# Nanobody variants against carbazole 1,9a-dioxygenase ferredoxin

The target is the ferredoxin component of bacterial carbazole 1,9a-dioxygenase.

Target sequence: MTVAEHTIHFLCRTSDVPHGCAKRVELAGRAPVAVFNLDGRFHVTDDTCTHGEASLCDGEIDGEVVECPFHQGAFDIRTGKAVGAPCIVDLKTYAVVVEDDAVGIRIAD

Starting nanobody, numbered sequentially: EVQLVESGGGVVQPGRSLRLSCAASGFLLSFYIMHWVRQAPGKGLEWIGNISRRGRTHYNPSLKSLVTISRDDSTNTLYLQMNSLRAEDTAIYYCARYNPYGTGFGGAFDSWGKGTLVTVSS

The two are predicted to dock like this:
């Protein structure tokens, strides 16, 4: 039996994502993630909209909500909760670690 | 060819206002998140703010009451209005195009202008 371990995966520097912006980050062997900067607080979700295959890093950010660029749905960036139709399936979110100027996530291998 | 050309810099007295322009060619400003950034002599880059594709603005909290970013889509021109200028606002001012898909070292921006110098001096 293998015990699951959590690893911190480096994503980007804090300066790579200006306020009110998102950045797509590719992870080897995993779906890409979107890194959001909400007024100096970083949040990470899956980048792919759960309704369609639109990239959320291209979405319009309004406060703590990102709008899917192609399907008019929306998600709460902090929680991943779908908050606007037609999106009804929540986004996966990730535990964020910010140390010095590095943004990472804690995920199970 | 993507180009960004800043203009409107110059020498101004403290307390005055100044509007900078950024003329874009080779792309439409409304398709990108556009930013203003400045660099004072001997210092690093300081982010001023941005304007989203739908026209929402976000500002550096330390500058929020002093600056306004706007965009004129009919002329494809980005603006920075600065009020109550102080000596510490002396800097080269740049507009920049944000790329959320970018790769490479630390680069959030895939296009920059050459900048326009603002000198606040009595």
């Amino acid at each position: 039996m293998t015990v699951a371990e959590h690893t911190i995966h480096f994503l980007c520097r804090t300066s790579d994502v200006p306020h009110g912006c998102a950045k797509r980050v590719e992870l080897a062997g995993r779906a890409p993630v979107a890194v959001f900067n909400l007024d100096g607080r970083f949040h990470v979700t899956d980048d792919t909209c759960t309704h369609g295959e639109a990239s959320l890093c291209d979405g319009e950010i309004d406060g703590e909500v990102v709008e899917c660029p192609f399907h008019q749905g929306a998600f709460d960036i902090r929680t991943g909760k779908a908050v606007g139709a037609p999106c009804i399936v929540d986004l996966k979110t990730y535990a964020v670690v910010v140390e010095d100027d590095a943004v990472g996530i804690r995920i199970a291998d | 060819e993507v180009q960004l050309v800043e203009s409107g810099g110059g020498v101004v007295q403290p307390g005055r206002s100044l509007r900078l322009s950024c003329a874009a060619s080779g792309f439409l400003l409304s398709f990108y998140i556009m930013h203003w950034v400045r660099q004072a002599p001997g210092k690093g880059l300081e982010w001023i703010g941005n304007i989203s594709r739908r026209g929402r603005t976000h500002y550096n909290p330390s500058l929020k009451s002093l600056v306004t970013i706007s965009r004129d889509d009919s002329t494809n021109t980005l603006y920075l209005q600065m009020n109550s200028l102080r000596a510490e606002d002396t800097a080269i001012y740049y507009c920049a195009r944000y790329n959320p898909y970018g790769t490479g070292f630390g680069g959030a921006f895939d296009s920059w202008g050459k900048g326009t110098l603002v000198t606040v001096s009595s």

All structures and binding outcomes here are computed predictions, not measurements.

## S52K/R54V

With S52K/R54V in CDR2, predicted affinity is far lower. In the starting binder, Ser52 hydrogen-bonds to the target's Glu60, while Arg54 rests against that glutamate and forms a salt bridge with target Glu67. The variant cannot be placed reliably, so its contacts are unknown. Crowding by lysine or the loss of arginine's charge could be responsible. The starting design remains the baseline.

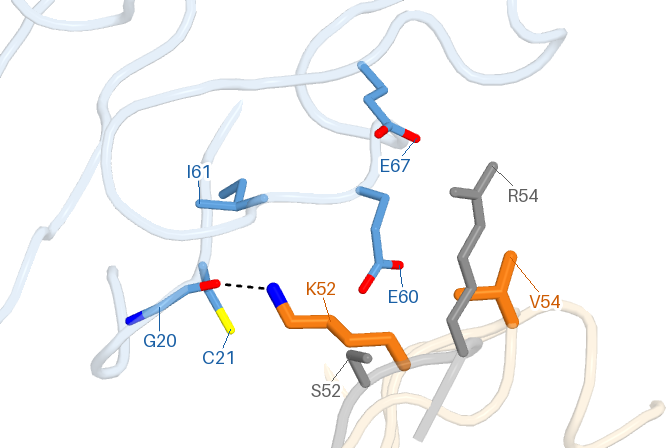
S52K/R54V near target Gly20, Cys21, Glu60, Ile61 and Glu67, with old side chains gray, new ones orange and target residues blue. The close-ups each come from a single predicted structure, whose polar contacts are dashed; a bond that most other predictions lack is treated as absent in the text.

## H35V

The CDR1 variant H35V is predicted to bind more tightly and becomes the baseline. His35 lies against the target's Pro18, whereas the smaller valine makes no lasting contact. The binder's Tyr101 also loses its hydrogen bond to target Asp58. These losses do not explain the gain.

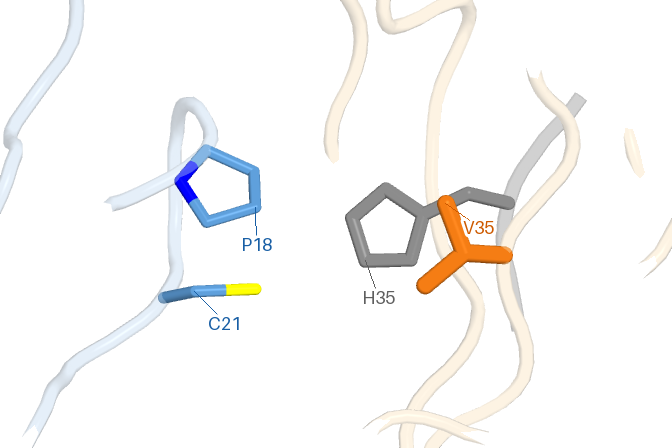
H35V beside target Pro18 and Cys21.

## T103G

T103G in CDR3 leaves predicted affinity about the same. Threonine and glycine both only graze the target's Lys23, suggesting that this side chain contributes little. The baseline keeps Thr103.

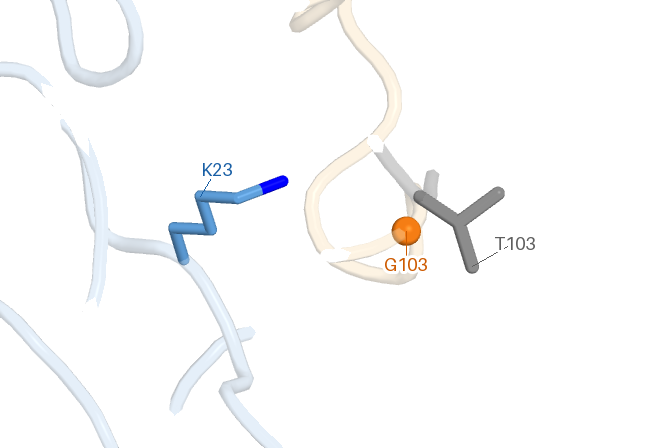
T103G beside target Lys23.

## Y98M/G104A

Pairing Y98M and G104A in CDR3 gives a variant predicted to bind much more weakly, and neither replacement is kept. Tyr98 sits against the target's Pro18 and Cys21 and hydrogen-bonds to its Ala22 backbone, while Gly104 has no consistent partner. No dependable pose emerges for the variant. Methionine lacks tyrosine's ring and hydroxyl, a plausible cause, but alanine could also restrict the loop's shape.

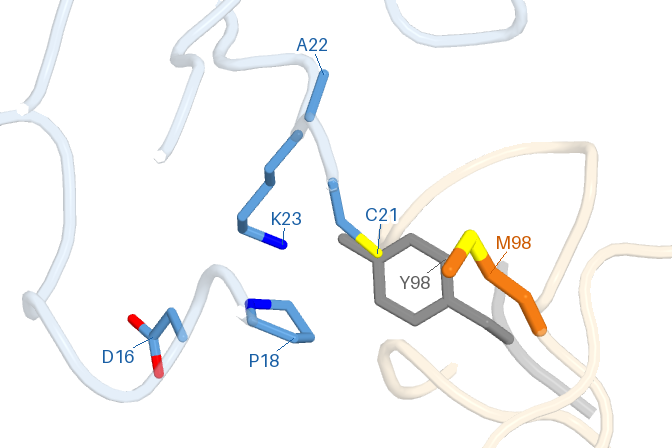
Y98M, with the variant overlaid on the earlier pose, near target Pro18, Cys21 and Ala22.

## R53M

Predicted affinity is higher with R53M in CDR2, which joins the baseline. Arg53 engages the target's Asp58 through a salt bridge, packing and a hydrogen bond to its backbone. Met53 instead lies against target Glu60 and hydrogen-bonds to it through its own backbone. Meanwhile, binder Tyr101 regains its hydrogen bond to Asp58 and stops packing against target Ser55.

Exposed salt bridges often contribute little because water competes for both charges. A better fit around Glu60 may outweigh the one given up here.

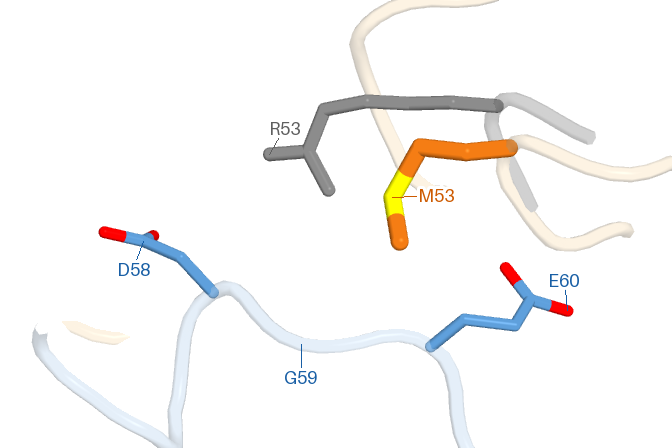
R53M alongside target Asp58, Gly59 and Glu60.

## R54K/Y101R

The R54K/Y101R variant is predicted to bind more tightly, and both replacements carry forward. In CDR2, Lys54 preserves arginine's contacts with the target's Glu60 and its salt bridge with Glu67.

In CDR3, Tyr101 lies against target Arg24, Cys57 and Asp58 and hydrogen-bonds to Ser55 and Asp58. Arg101 keeps the Ser55 bond and the Arg24 packing, despite the like charges, and forms a salt bridge with Asp58. That pairing may suit this acidic patch, though neither replacement is tested alone.

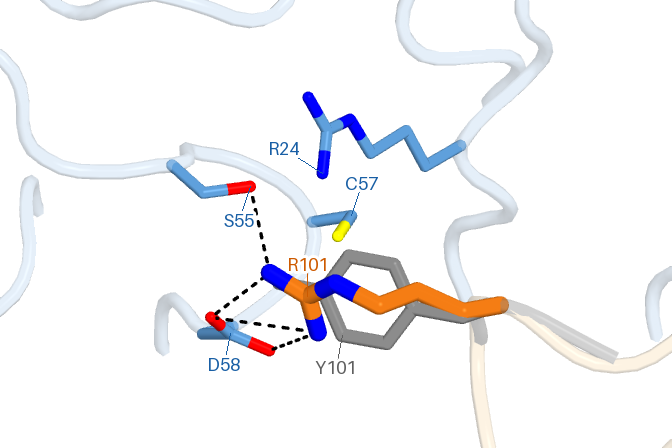
Y101R among target Arg24, Ser55, Cys57 and Asp58.

## V35H

Restoring histidine with V35H makes no appreciable difference to predicted affinity, so Val35 stays. His35 touches the target's Pro18 again, while the binder's framework Pro61 loses contact with target His19. Valine's earlier advantage apparently depends on the surrounding design.

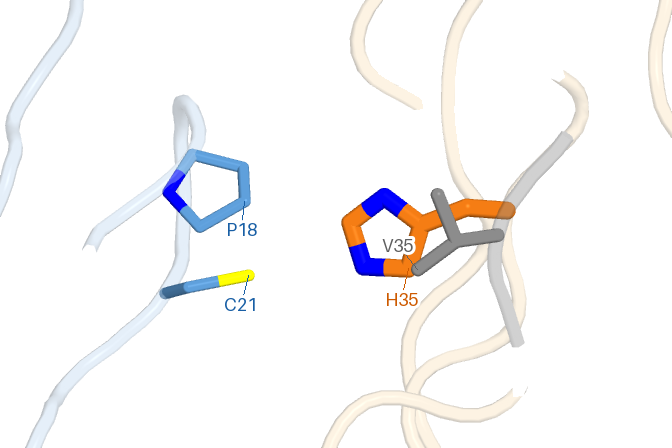
V35H next to target Pro18 and Cys21.

## A108P

The CDR3 variant A108P is predicted to bind about as tightly as the baseline. Proline rests against the target's Asp16, which alanine only brushes, and binder Tyr98 gains a hydrogen bond to the Asp16 backbone. However, binder Met53 loses its backbone hydrogen bond to target Glu60. The changes may cancel, and Ala108 is retained.

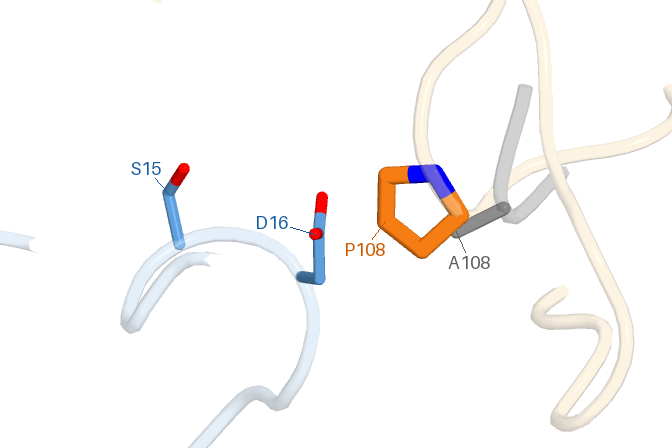
A108P near target Ser15 and Asp16.

## F105Y

Predicted affinity holds roughly steady with F105Y in CDR3. Phe105 scarcely reaches the target's Asp16, and tyrosine makes no persistent contact, so the added hydroxyl seems to find no partner on the target. The baseline is unchanged.

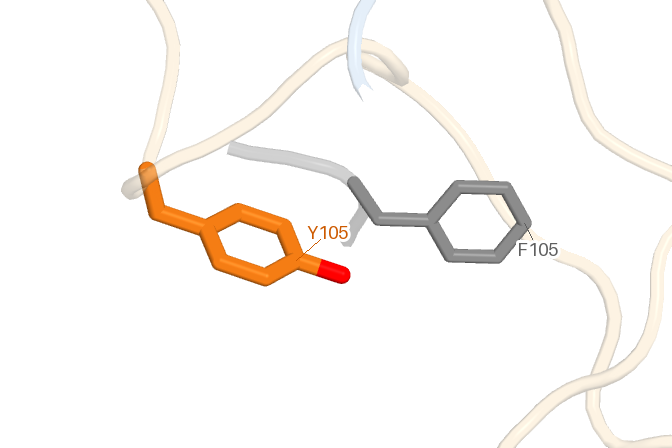
F105Y, with the old binder overlaid on the new pose.

## G104Y

G104Y, also in CDR3, has little effect on predicted affinity and is not adopted. Despite its size, tyrosine only skims the target's Asp16, just as glycine does. The position appears to have room for a ring but little use for one.

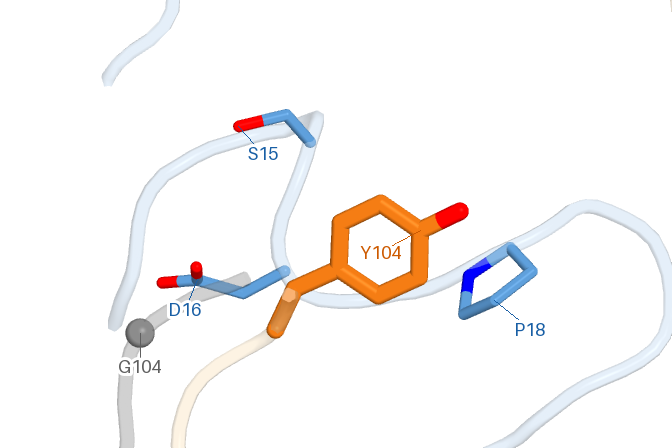
G104Y near target Ser15, Asp16 and Pro18.

## N50H

With N50H in CDR2, the nanobody is predicted to bind far more weakly. Asn50 hydrogen-bonds to the backbone of the target's His19, whereas histidine presses against target Gly20 and Cys21. Binder Met53 also loses its packing and backbone hydrogen bond with Glu60. The larger ring may both remove a polar anchor and displace the loop. Asn50 stays.

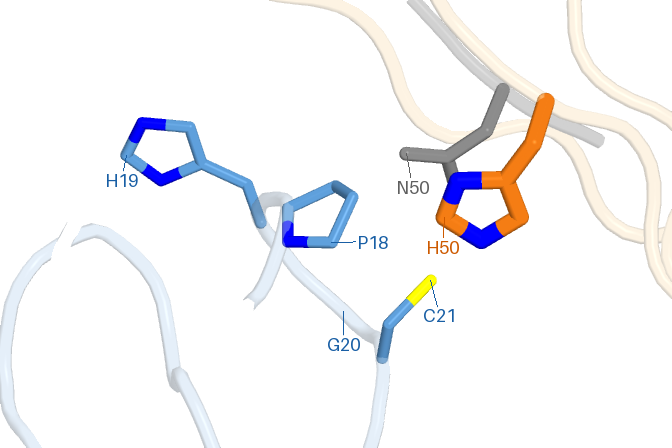
N50H beside target Pro18, His19, Gly20 and Cys21.

## M53L/R101L

Predicted affinity is much lower for M53L/R101L, and the baseline stands. Leu53 hardly reaches the target's Glu60, which methionine engages closely. Leu101 still touches target Arg24 but cannot reproduce arginine's hydrogen bond to Ser55 or salt bridge with Asp58. Binder Pro100 also loses contact with target Cys57. Losing polar contacts on an acidic surface probably hurts, but each replacement's share is unknown.

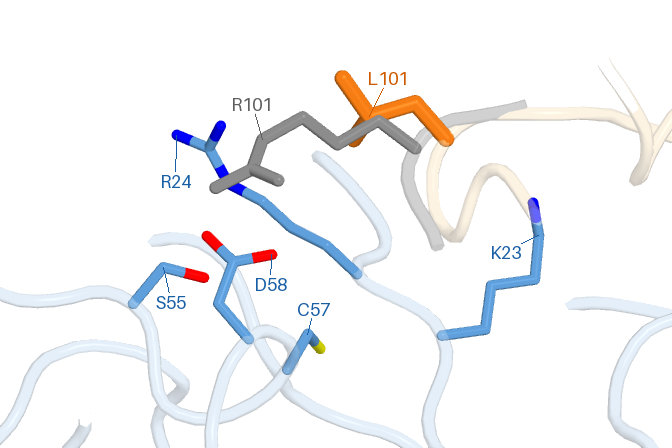
R101L among target Lys23, Arg24, Ser55, Cys57 and Asp58.

## S52K

On its own, S52K gives far lower predicted affinity and is discarded. Serine's hydrogen bond to the target's Glu60 gives way to one between lysine and the target's Gly20 backbone. Binder Met53 and Lys54 lose their backbone hydrogen bonds to Glu60, and Met53 its packing too. A new hydrogen bond from binder His58 to target Asp39 does not compensate.

A positive charge near glutamate looks attractive, but lysine seems too long to let the loop settle. It could also account for the S52K/R54V result, leaving the effect of R54V unresolved.

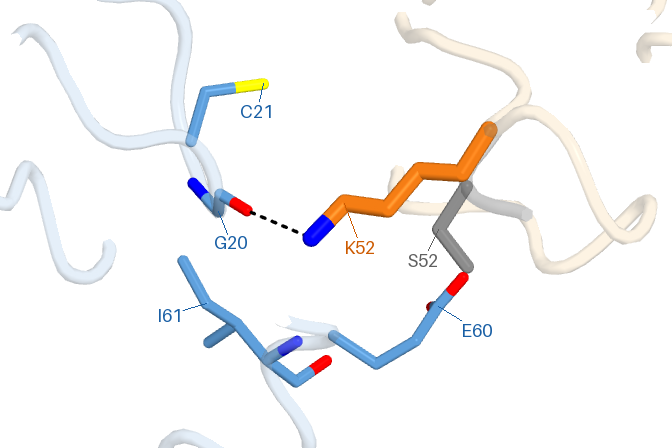
S52K near target Gly20, Cys21, Glu60 and Ile61.

## R56Y

The CDR2 variant R56Y is predicted to bind much more weakly, so Arg56 remains. Arginine forms salt bridges with the target's Glu60 and Asp62 and lies against the latter. Neutral tyrosine preserves only the packing, which suggests that charge is what matters here.

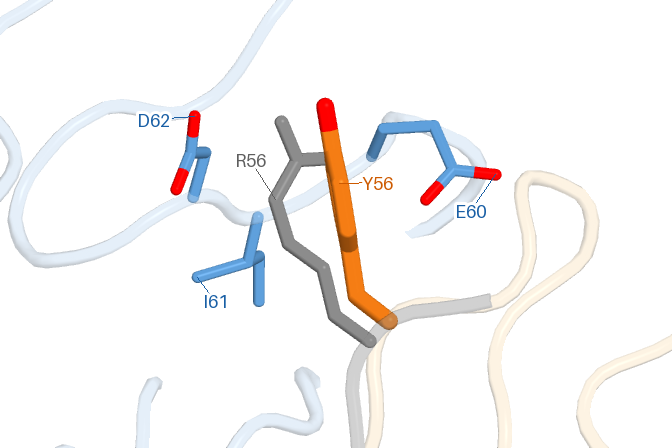
R56Y alongside target Glu60, Ile61 and Asp62.

## N50L/S52N

N50L/S52N lowers predicted affinity sharply and is not carried forward. Leu50 touches the target's Cys21 but lacks asparagine's hydrogen bond to the His19 backbone. Asn52, like serine, hydrogen-bonds to target Glu60, and also packs against it.

Elsewhere, binder Trp47 gains a hydrogen bond to the target's Ser15 backbone, but Trp47 and His58 lose their packing with target His19, as does Tyr98 with target Ala22. The parallel with N50H points to the missing His19 bond, although extra bulk at position 52 may contribute.

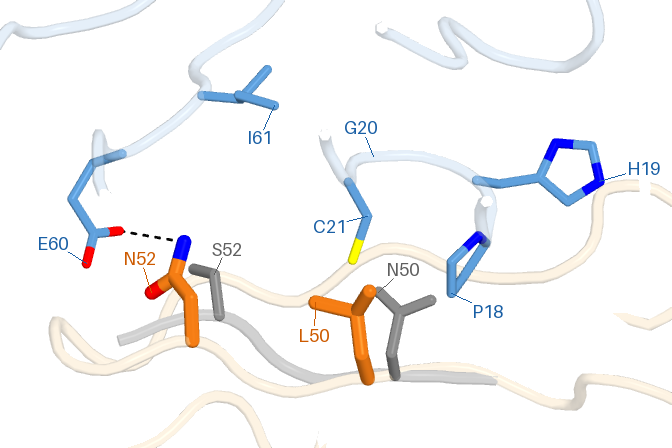
N50L/S52N near target His19, Gly20, Cys21 and Glu60.

## G104L

With G104L, predicted affinity is essentially unchanged, and glycine is kept. Leucine makes the same glancing contact with the target's Asp16 as glycine and tyrosine do, consistent with a position at the edge of the interface.

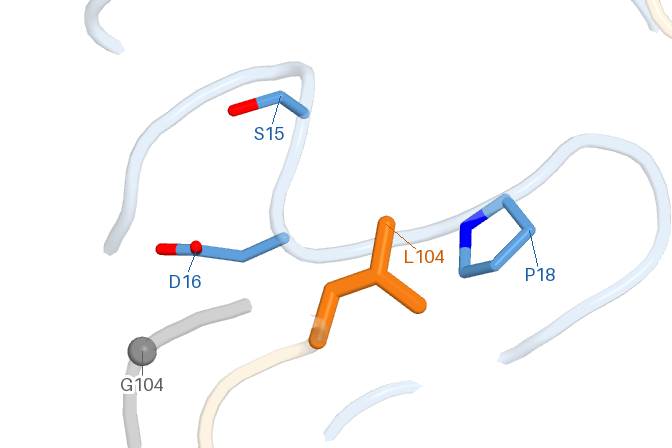
G104L, with the old binder overlaid on the new pose, near target Ser15, Asp16 and Pro18.

## A108W

The A108W variant roughly matches the baseline in predicted affinity and is not adopted. Where alanine only brushes the target's Asp16, tryptophan lies against Asp16 and Pro18 and hydrogen-bonds to the Ser15 backbone. The contacts do not reveal why this brings no gain.

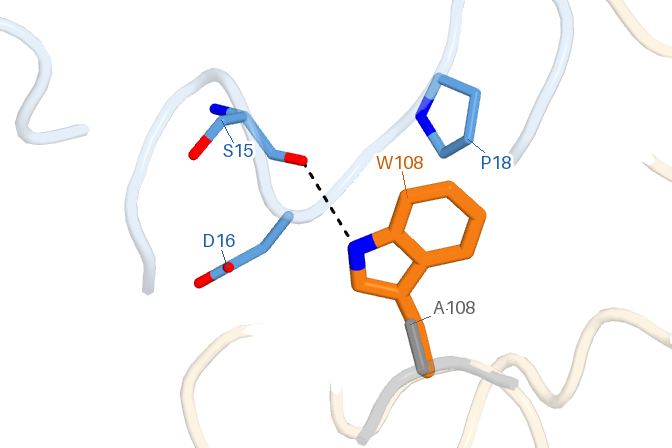
A108W beside target Ser15, Asp16 and Pro18.

## The design with H35V/R53M/R54K/Y101R

The best design overall carries H35V/R53M/R54K/Y101R. It is predicted to bind far more tightly than the starting nanobody, and its interface is modelled with confidence.

Final sequence: EVQLVESGGGVVQPGRSLRLSCAASGFLLSFYIMVWVRQAPGKGLEWIGNISMKGRTHYNPSLKSLVTISRDDSTNTLYLQMNSLRAEDTAIYYCARYNPRGTGFGGAFDSWGKGTLVTVSS

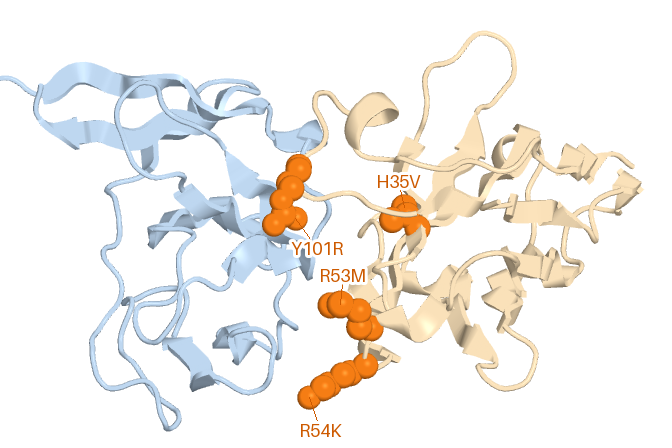
The final complex, with the target pale blue, the binder pale orange and the H35V/R53M/R54K/Y101R side chains as orange spheres.

## What this target wants from a binder

The predictions favor well-placed positive charges facing the target's acidic residues: binder Lys54 or Arg54 for Glu67, Arg56 for Glu60 and Asp62, and Arg101 for Asp58. Fit appears to matter alongside charge. Around target Glu60, they prefer a small hydrogen-bonding serine at position 52 and methionine over arginine at 53, with the loop's backbone close enough to bond.

Along the target's stretch from Pro18 to Arg24, they favor packing combined with precise hydrogen bonds. Binder Asn50, Tyr98 and Pro100 bond to the target backbone, and the Gly102 backbone bonds to target Lys23. The binder's Ile33, Trp47, His58, Pro61 and Tyr98 supply nonpolar or ring surfaces for packing.

The predictions argue against lysine at 52, tyrosine at 56 and giving up Asn50's hydrogen bond. Methionine at 98 and leucine at 53 or 101 are also suspect, though each appears only in a paired replacement. Single replacements at 103, 104, 105 and 108 are tolerated but bring no predicted benefit, even when they add contacts.